The target is dTDP-4-dehydrorhamnose 3,5-epimerase from Limnobacter.

Target sequence: MKVRPANLPGLWVIQPTLYTDARGTFFERFNAMAFEKLTGEVPTFVQTCESHSTNANTLRGLHLQLAPKAQGKLVWVQQGAVKDVVVDVRPESPTFGQHEVLELSEKNGLQLWIPSGFAHGFLTLTDNTVFQYQVTDYYSPEHERCIAWNDPDLNVNWGVMGQPIVSEKDKKGMSWVDFKKSAQNQVRV

Starting binder sequence: MSSEDRPWLDFESIFKLALEVRNLSDEEMEEILRRYGFLSPEHFKFPEKYRRMTPEELREYLER

Modelled complex:
Amino acid sequence: MKVRPANLPGLWVIQPTLYTDARGTFFERFNAMAFEKLTGEVPTFVQTCESHSTNANTLRGLHLQLAPKAQGKLVWVQQGAVKDVVVDVRPESPTFGQHEVLELSEKNGLQLWIPSGFAHGFLTLTDNTVFQYQVTDYYSPEHERCIAWNDPDLNVNWGVMGQPIVSEKDKKGMSWVDFKKSAQNQVRV
Amino acid sequence: MSSEDRPWLDFESIFKLALEVRNLSDEEMEEILRRYGFLSPEHFKFPEKYRRMTPEELREYLER
Repeated sequence: MKVRPANLPGLWVIQPTLYTDARGTFFERFNAMAFEKLTGEVPTFVQTCESHSTNANTLRGLHLQLAPKAQGKLVWVQQGAVKDVVVDVRPESPTFGQHEVLELSEKNGLQLWIPSGFAHGFLTLTDNTVFQYQVTDYYSPEHERCIAWNDPDLNVNWGVMGQPIVSEKDKKGMSWVDFKKSAQNQVRV
Repeated sequence: MSSEDRPWLDFESIFKLALEVRNLSDEEMEEILRRYGFLSPEHFKFPEKYRRMTPEELREYLER
């Protein structure tokens, strides 16, 4: 495993080590001891999840869970490619309200560690994209929040060509201004 | 700067970096860490314990 810090503090890009022989390829999807030694982070994953998006240009997000059900996430693409988006919503962060866009794909094999206090989403770049992730706390509908993917103050550079495919729930994401008023103090610090 | 321009870190690069910075002032260490894409100590904090280990202790720890 090797790691690279992203631009927003606490994000880690991860490259697994591939081992290839006559049978094919093996790698550790995650090695917690190596990750701790390289980053100092010690996540405990409690759910592993998968989504399949039939069409390219499918957009999911921007999602987080508020305290006390805040989630760290380890994310990767099993099949296809995405633009992965994170927004720093930690109230006392020097990068509060800033975003970062990274390409994750089957081809690049990259993974992203997203600590709690980030909103997360992705835009699929291929048909039949399979997105997988692990989270550090259980799904909690009561604590789940969605921030509008197209919010003009966040101004996320998704690079969408035309209208993306978005769920009805995600179309109704709250504005950045409203999130700051109502939920900001409930983000894990 | 794109996050793609930052250097990769593995056990060997962590070991070399720890040796390079172990006897430096905090200011001198921060200058070197910026070359590796650590923008400030608060942004990406290098493990201080690696500076206090002997080269042999650190190699054993990382290879464990």

All structures here are computed, and so is every verdict on whether a change helps, harms or preserves binding.

What does K49R, in the binder's third helix, do? It is predicted to be tolerated, with no real gain. K49 has no lasting contact, while the longer arginine forms a salt bridge with target E36. Such a pair may be worth little when water competes for both charges. The starting design remains the reference, the best so far.

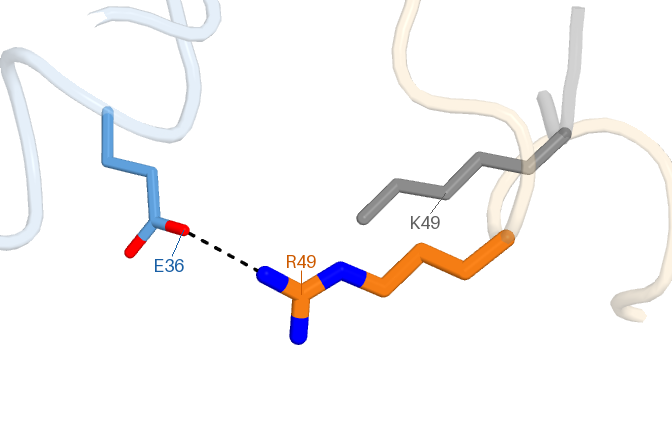
K49R beside target E36, with the old side chain gray, the new one orange and target residues blue. The close-ups each come from a single predicted structure, whose polar contacts are dashed; the discussion ignores those that don't recur across predictions.

How does the loop swap F38M fare? The modelled interaction stays about as strong. F38 rests against target W12, and methionine keeps that contact while also reaching target P5. A flexible nonpolar chain seems to serve as well as a ring here, and the reference is unchanged.

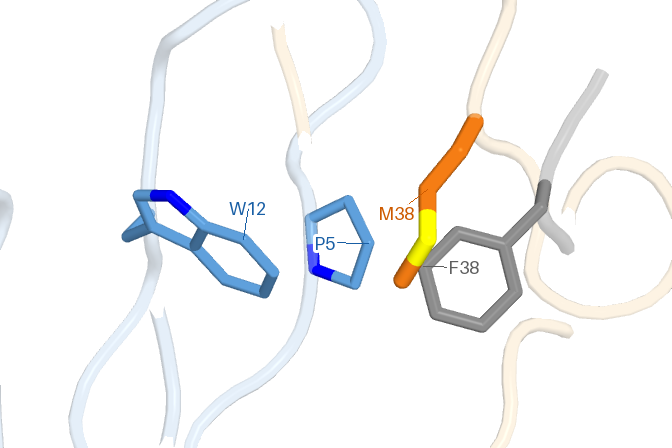
F38M with target P5 and W12.

What happens when F38M is combined with F11L and I32V? This variant is more likely to bind, by the model, and becomes the reference. In the first helix, F11 lies against target A34, K37 and L38, whereas leucine keeps only the latter two. Position 32, in the second helix, makes no lasting contact with either side chain, and M38 again meets target P5 and W12. Since F38M alone was neutral, the gain probably involves one or both of the other swaps, though the contacts do not explain it.

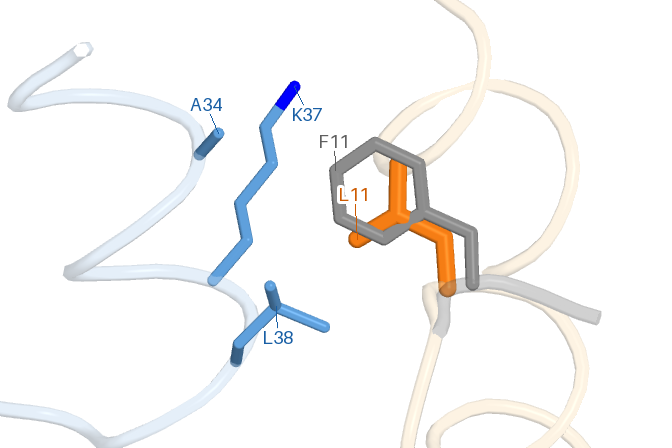
F11L with target A34, K37 and L38.

What do S3A, K45Y and Y50G do together? They are predicted to weaken binding greatly, and the model cannot place the binder reliably. In the reference, S3 touches target A6 and hydrogen-bonds through its backbone to target N7, K45 has no stable partner, and Y50 bonds to the backbone of target K37. Glycine removes that last bond and may loosen the third helix, but no single swap can be blamed. All three are dropped.

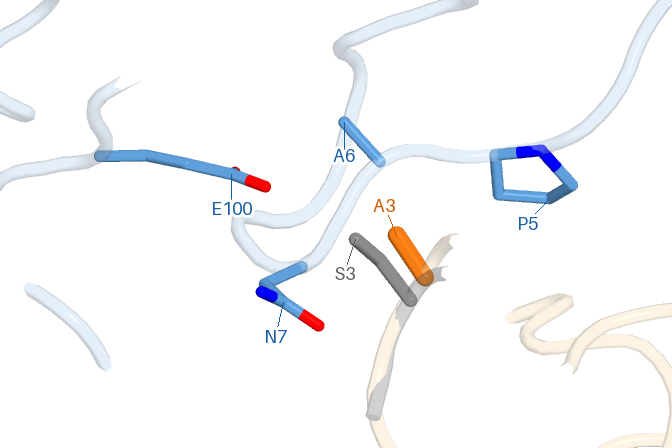
S3A with target P5, A6, N7 and E100.

What does K49R do in the current reference? By the score it is again roughly equal, and it is not kept. The previously unengaged position pairs with target E36 as before, and binder F44 gains a contact with target T39. An added salt bridge evidently need not improve a design.

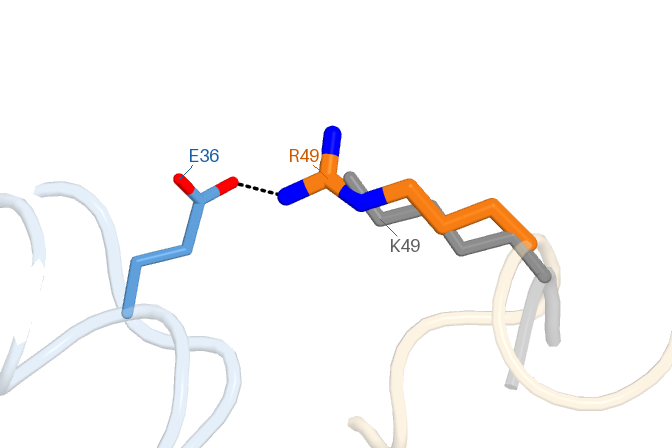
K49R in the three-swap background, with target E36.

How about D10M, M38E and F44M? The modelled interaction gets much weaker, with no dependable binding position, so the reference stands. D10 only grazes target K2 and L38, but M38 and F44 both lean on target W12, and M38 on P5 too. Putting a charged glutamate against these nonpolar rings is a plausible cause, although the other swaps may contribute.

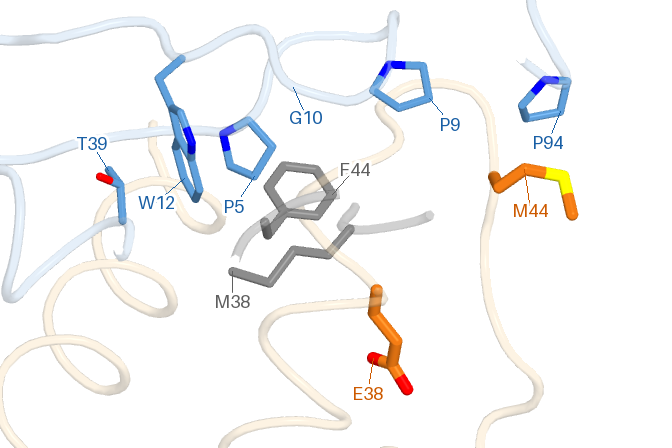
F44M and M38E laid onto the earlier design's pose, with target residues including P5, P9 and W12.

What comes of S3Y, W8Q and L9V in the binder's opening loop? The variant is far inferior by the score and is discarded, its placement left uncertain. In the reference, W8 spreads across target K2, V3, R4, V13, I14, Q15 and L110, while L9 pairs backbone to backbone with target V3 and touches W12. Glutamine could hardly cover the same surface as tryptophan. The shorter valine, or a bulky tyrosine where S3 meets target A6 and N7, may add to the loss.

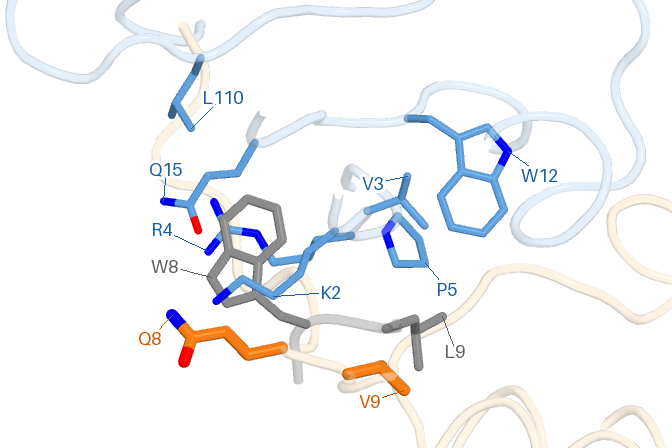
W8Q and L9V laid onto the earlier design's pose, with target residues including K2, V3, R4, W12 and Q15.

What is the effect of P41I, H43Q and F44K in the third helix? The set is predicted to strengthen binding and is carried forward as the reference. H43 touched target P9, whereas glutamine hydrogen-bonds to the backbone of target G10 and nestles against G10 and W12. K44 gives up phenylalanine's contact with W12, and position 41 stays disengaged. Elsewhere, binder S3 and S40 gain contacts with target N7 and P9 respectively, and binder R6 leaves target R4. Glutamine's amide suits an exposed loop backbone, but its share of the gain is not isolated.

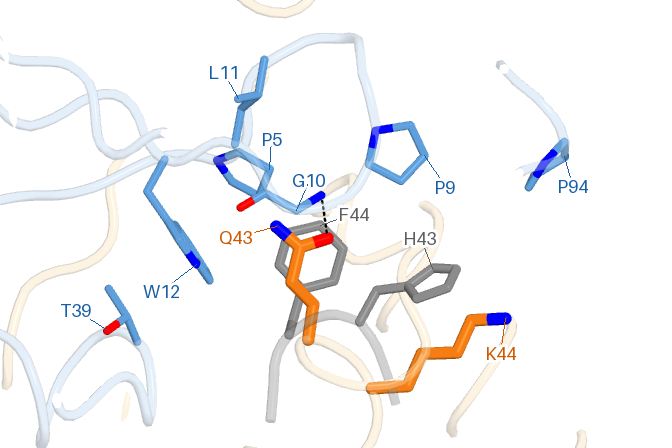
H43Q and F44K with target residues including P9, G10, L11 and W12.

How does Y50W compare? It is less likely to bind, by the model, so tyrosine stays. Y50 hydrogen-bonds to the backbone of target K37, while tryptophan, larger and lacking the hydroxyl, finds no lasting contact. Binder Q43 also loses its hold on target G10, and binder L39 on P9, although binder S3 and R6 gain contacts with target R4. The tyrosine bond probably helps seat the third helix.

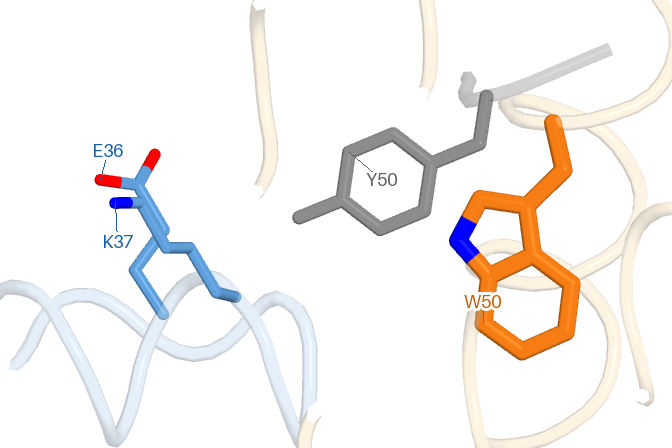
Y50W with target E36 and K37.

What about L11V, G37L and Y50E? They are predicted to be severely damaging, leaving no trustworthy arrangement of the complex, and none is kept. Valine shortens the side chain lying against target K37 and L38, and glutamate cannot donate tyrosine's bond to the K37 backbone. Binder G37 only brushes target P5, but leucine there might strain the loop. Any of these could be responsible.

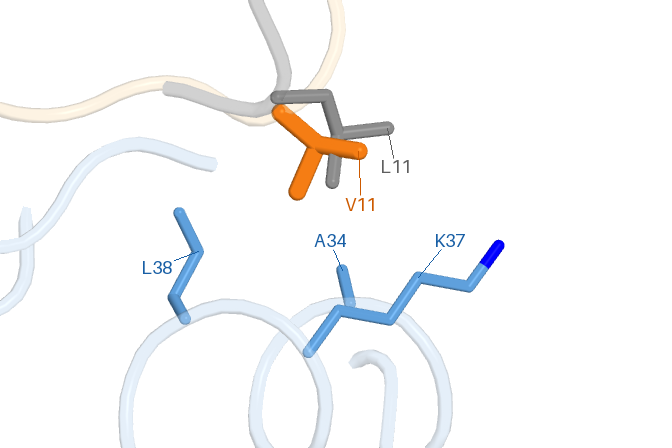
L11V with target A34, K37 and L38.

What do the loop swaps R6Y, M38W and L39R bring? Predicted binding is essentially unchanged, and so is the reference. Y6 trades arginine's bonds to the backbone of target P5 and A6 for packing against R4 and P5. W38 still meets target W12, and R39 keeps the P9 contact while bonding to the backbone of target A6 and N7. Binder K45 gains a salt bridge with target E41, and binder I41 reaches target S93. Against that, binder Q43 loses its bond to target G10, and binder W8 and S40 part from target I14 and P9. Gains and losses may cancel.

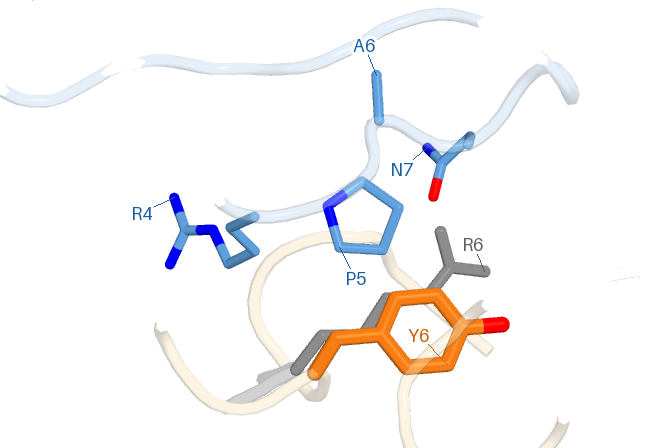
R6Y with target R4, P5, A6 and N7.

What does F46R do on its own? The variant is far less likely to bind, by the model, which finds no convincing fit, so F46 stays. From the third helix, its ring lies against target K37, L38, T39 and G40, where a target helix ends. A charged group is probably a poor substitute for that broad nonpolar contact.

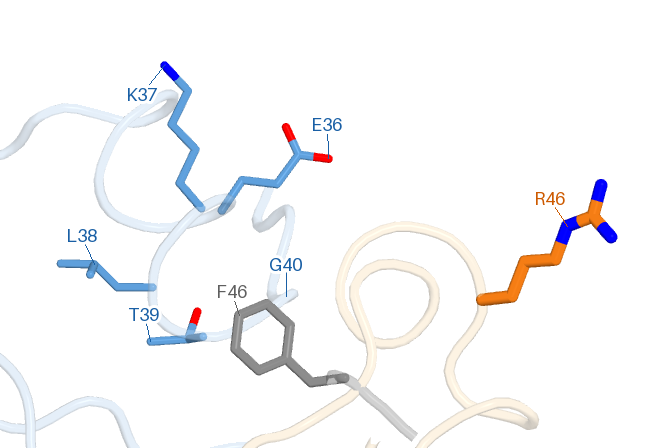
F46R laid onto the earlier design's pose, with target E36 through G40.

And L11F, L39K and F46K together? The modelled interaction weakens sharply, with no reliable docking, and the reference holds. L11F restores the starting residue beside target K37 and L38, and L39K puts a charge by target P9, where arginine was accommodated in an earlier combination. F46K is the likeliest cause, since it resembles F46R in replacing the ring with a positive charge, but it is not tested alone.

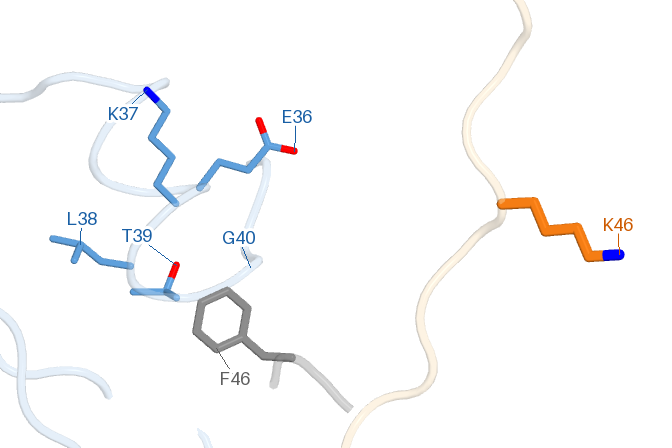
F46K laid onto the earlier design's pose, with target E36 through G40.

How does Y61V, in the fourth helix, turn out? It is inferior by the score and is not adopted. Y61 lies along target K37 and hydrogen-bonds to it through its own backbone, whereas valine scarcely reaches it. Binder R6 also loses its bond to target P5, and W8 its contact with target L110, while binder S3 gains a bond to target R4. The ring probably covers the nonpolar stem of the lysine in a way valine cannot.

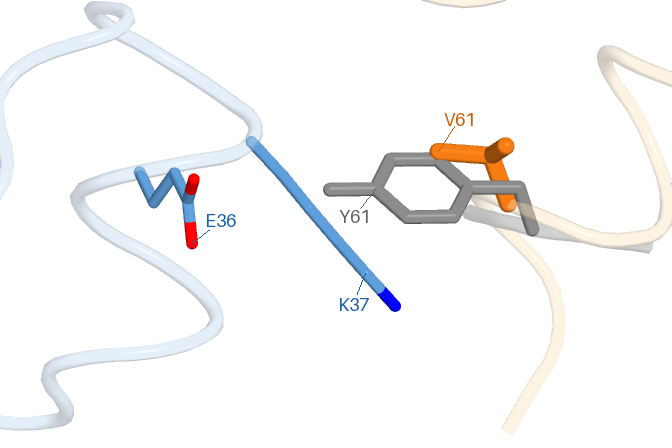
Y61V with target E36 and K37.

What does R6Y do by itself? It is predicted to be advantageous and becomes the reference. Arginine's bonds to the backbone of target P5 and A6 give way to a tyrosine resting on P5, and binder S3 gains a backbone bond to target R4. Aromatic rings pair well with proline, which may explain the gain. M38W and L39R apparently offset this benefit in the earlier combination.

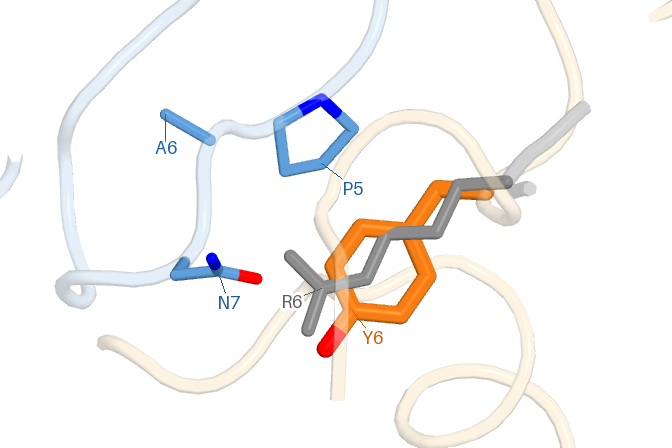
R6Y with target P5, A6 and N7.

Which design comes out best overall? This last one, carrying R6Y, F11L, I32V, F38M, P41I, H43Q and F44K, is far superior to the start by the score, and its interface is modelled with confidence.

Final binder sequence: MSSEDYPWLDLESIFKLALEVRNLSDEEMEEVLRRYGMLSIEQKKFPEKYRRMTPEELREYLER

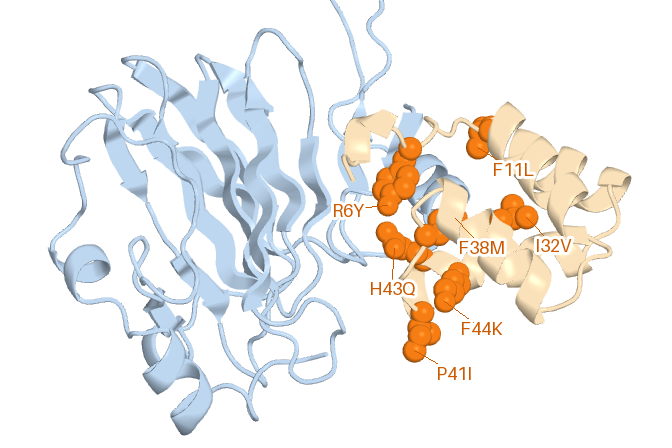
The final complex, with the target pale blue, the binder pale orange and side chains that differ from the start as orange spheres.

So what does this target want from a binder? Around target K37 to G40, the predictions favor binder F46 for nonpolar packing, Y50 for a hydrogen bond to the K37 backbone, and Y61 to cover the K37 side chain. Along the target's first strand and the loop after it, they favor tyrosine at binder position 6, against target P5. The best design also retains W8's broad contact and L9's backbone pairing, and has leucine at 11, a nonpolar residue at 38 beside target W12, and glutamine at 43 bonding to the backbone of target G10 and L11, though their individual worth is less certain.

The predictions argue against a positive charge at binder position 46, replacing Y50 or shrinking Y61, and more tentatively against a smaller polar residue at 8 or an acidic one at 38. An extra salt bridge to target E36 brings no clear predicted benefit.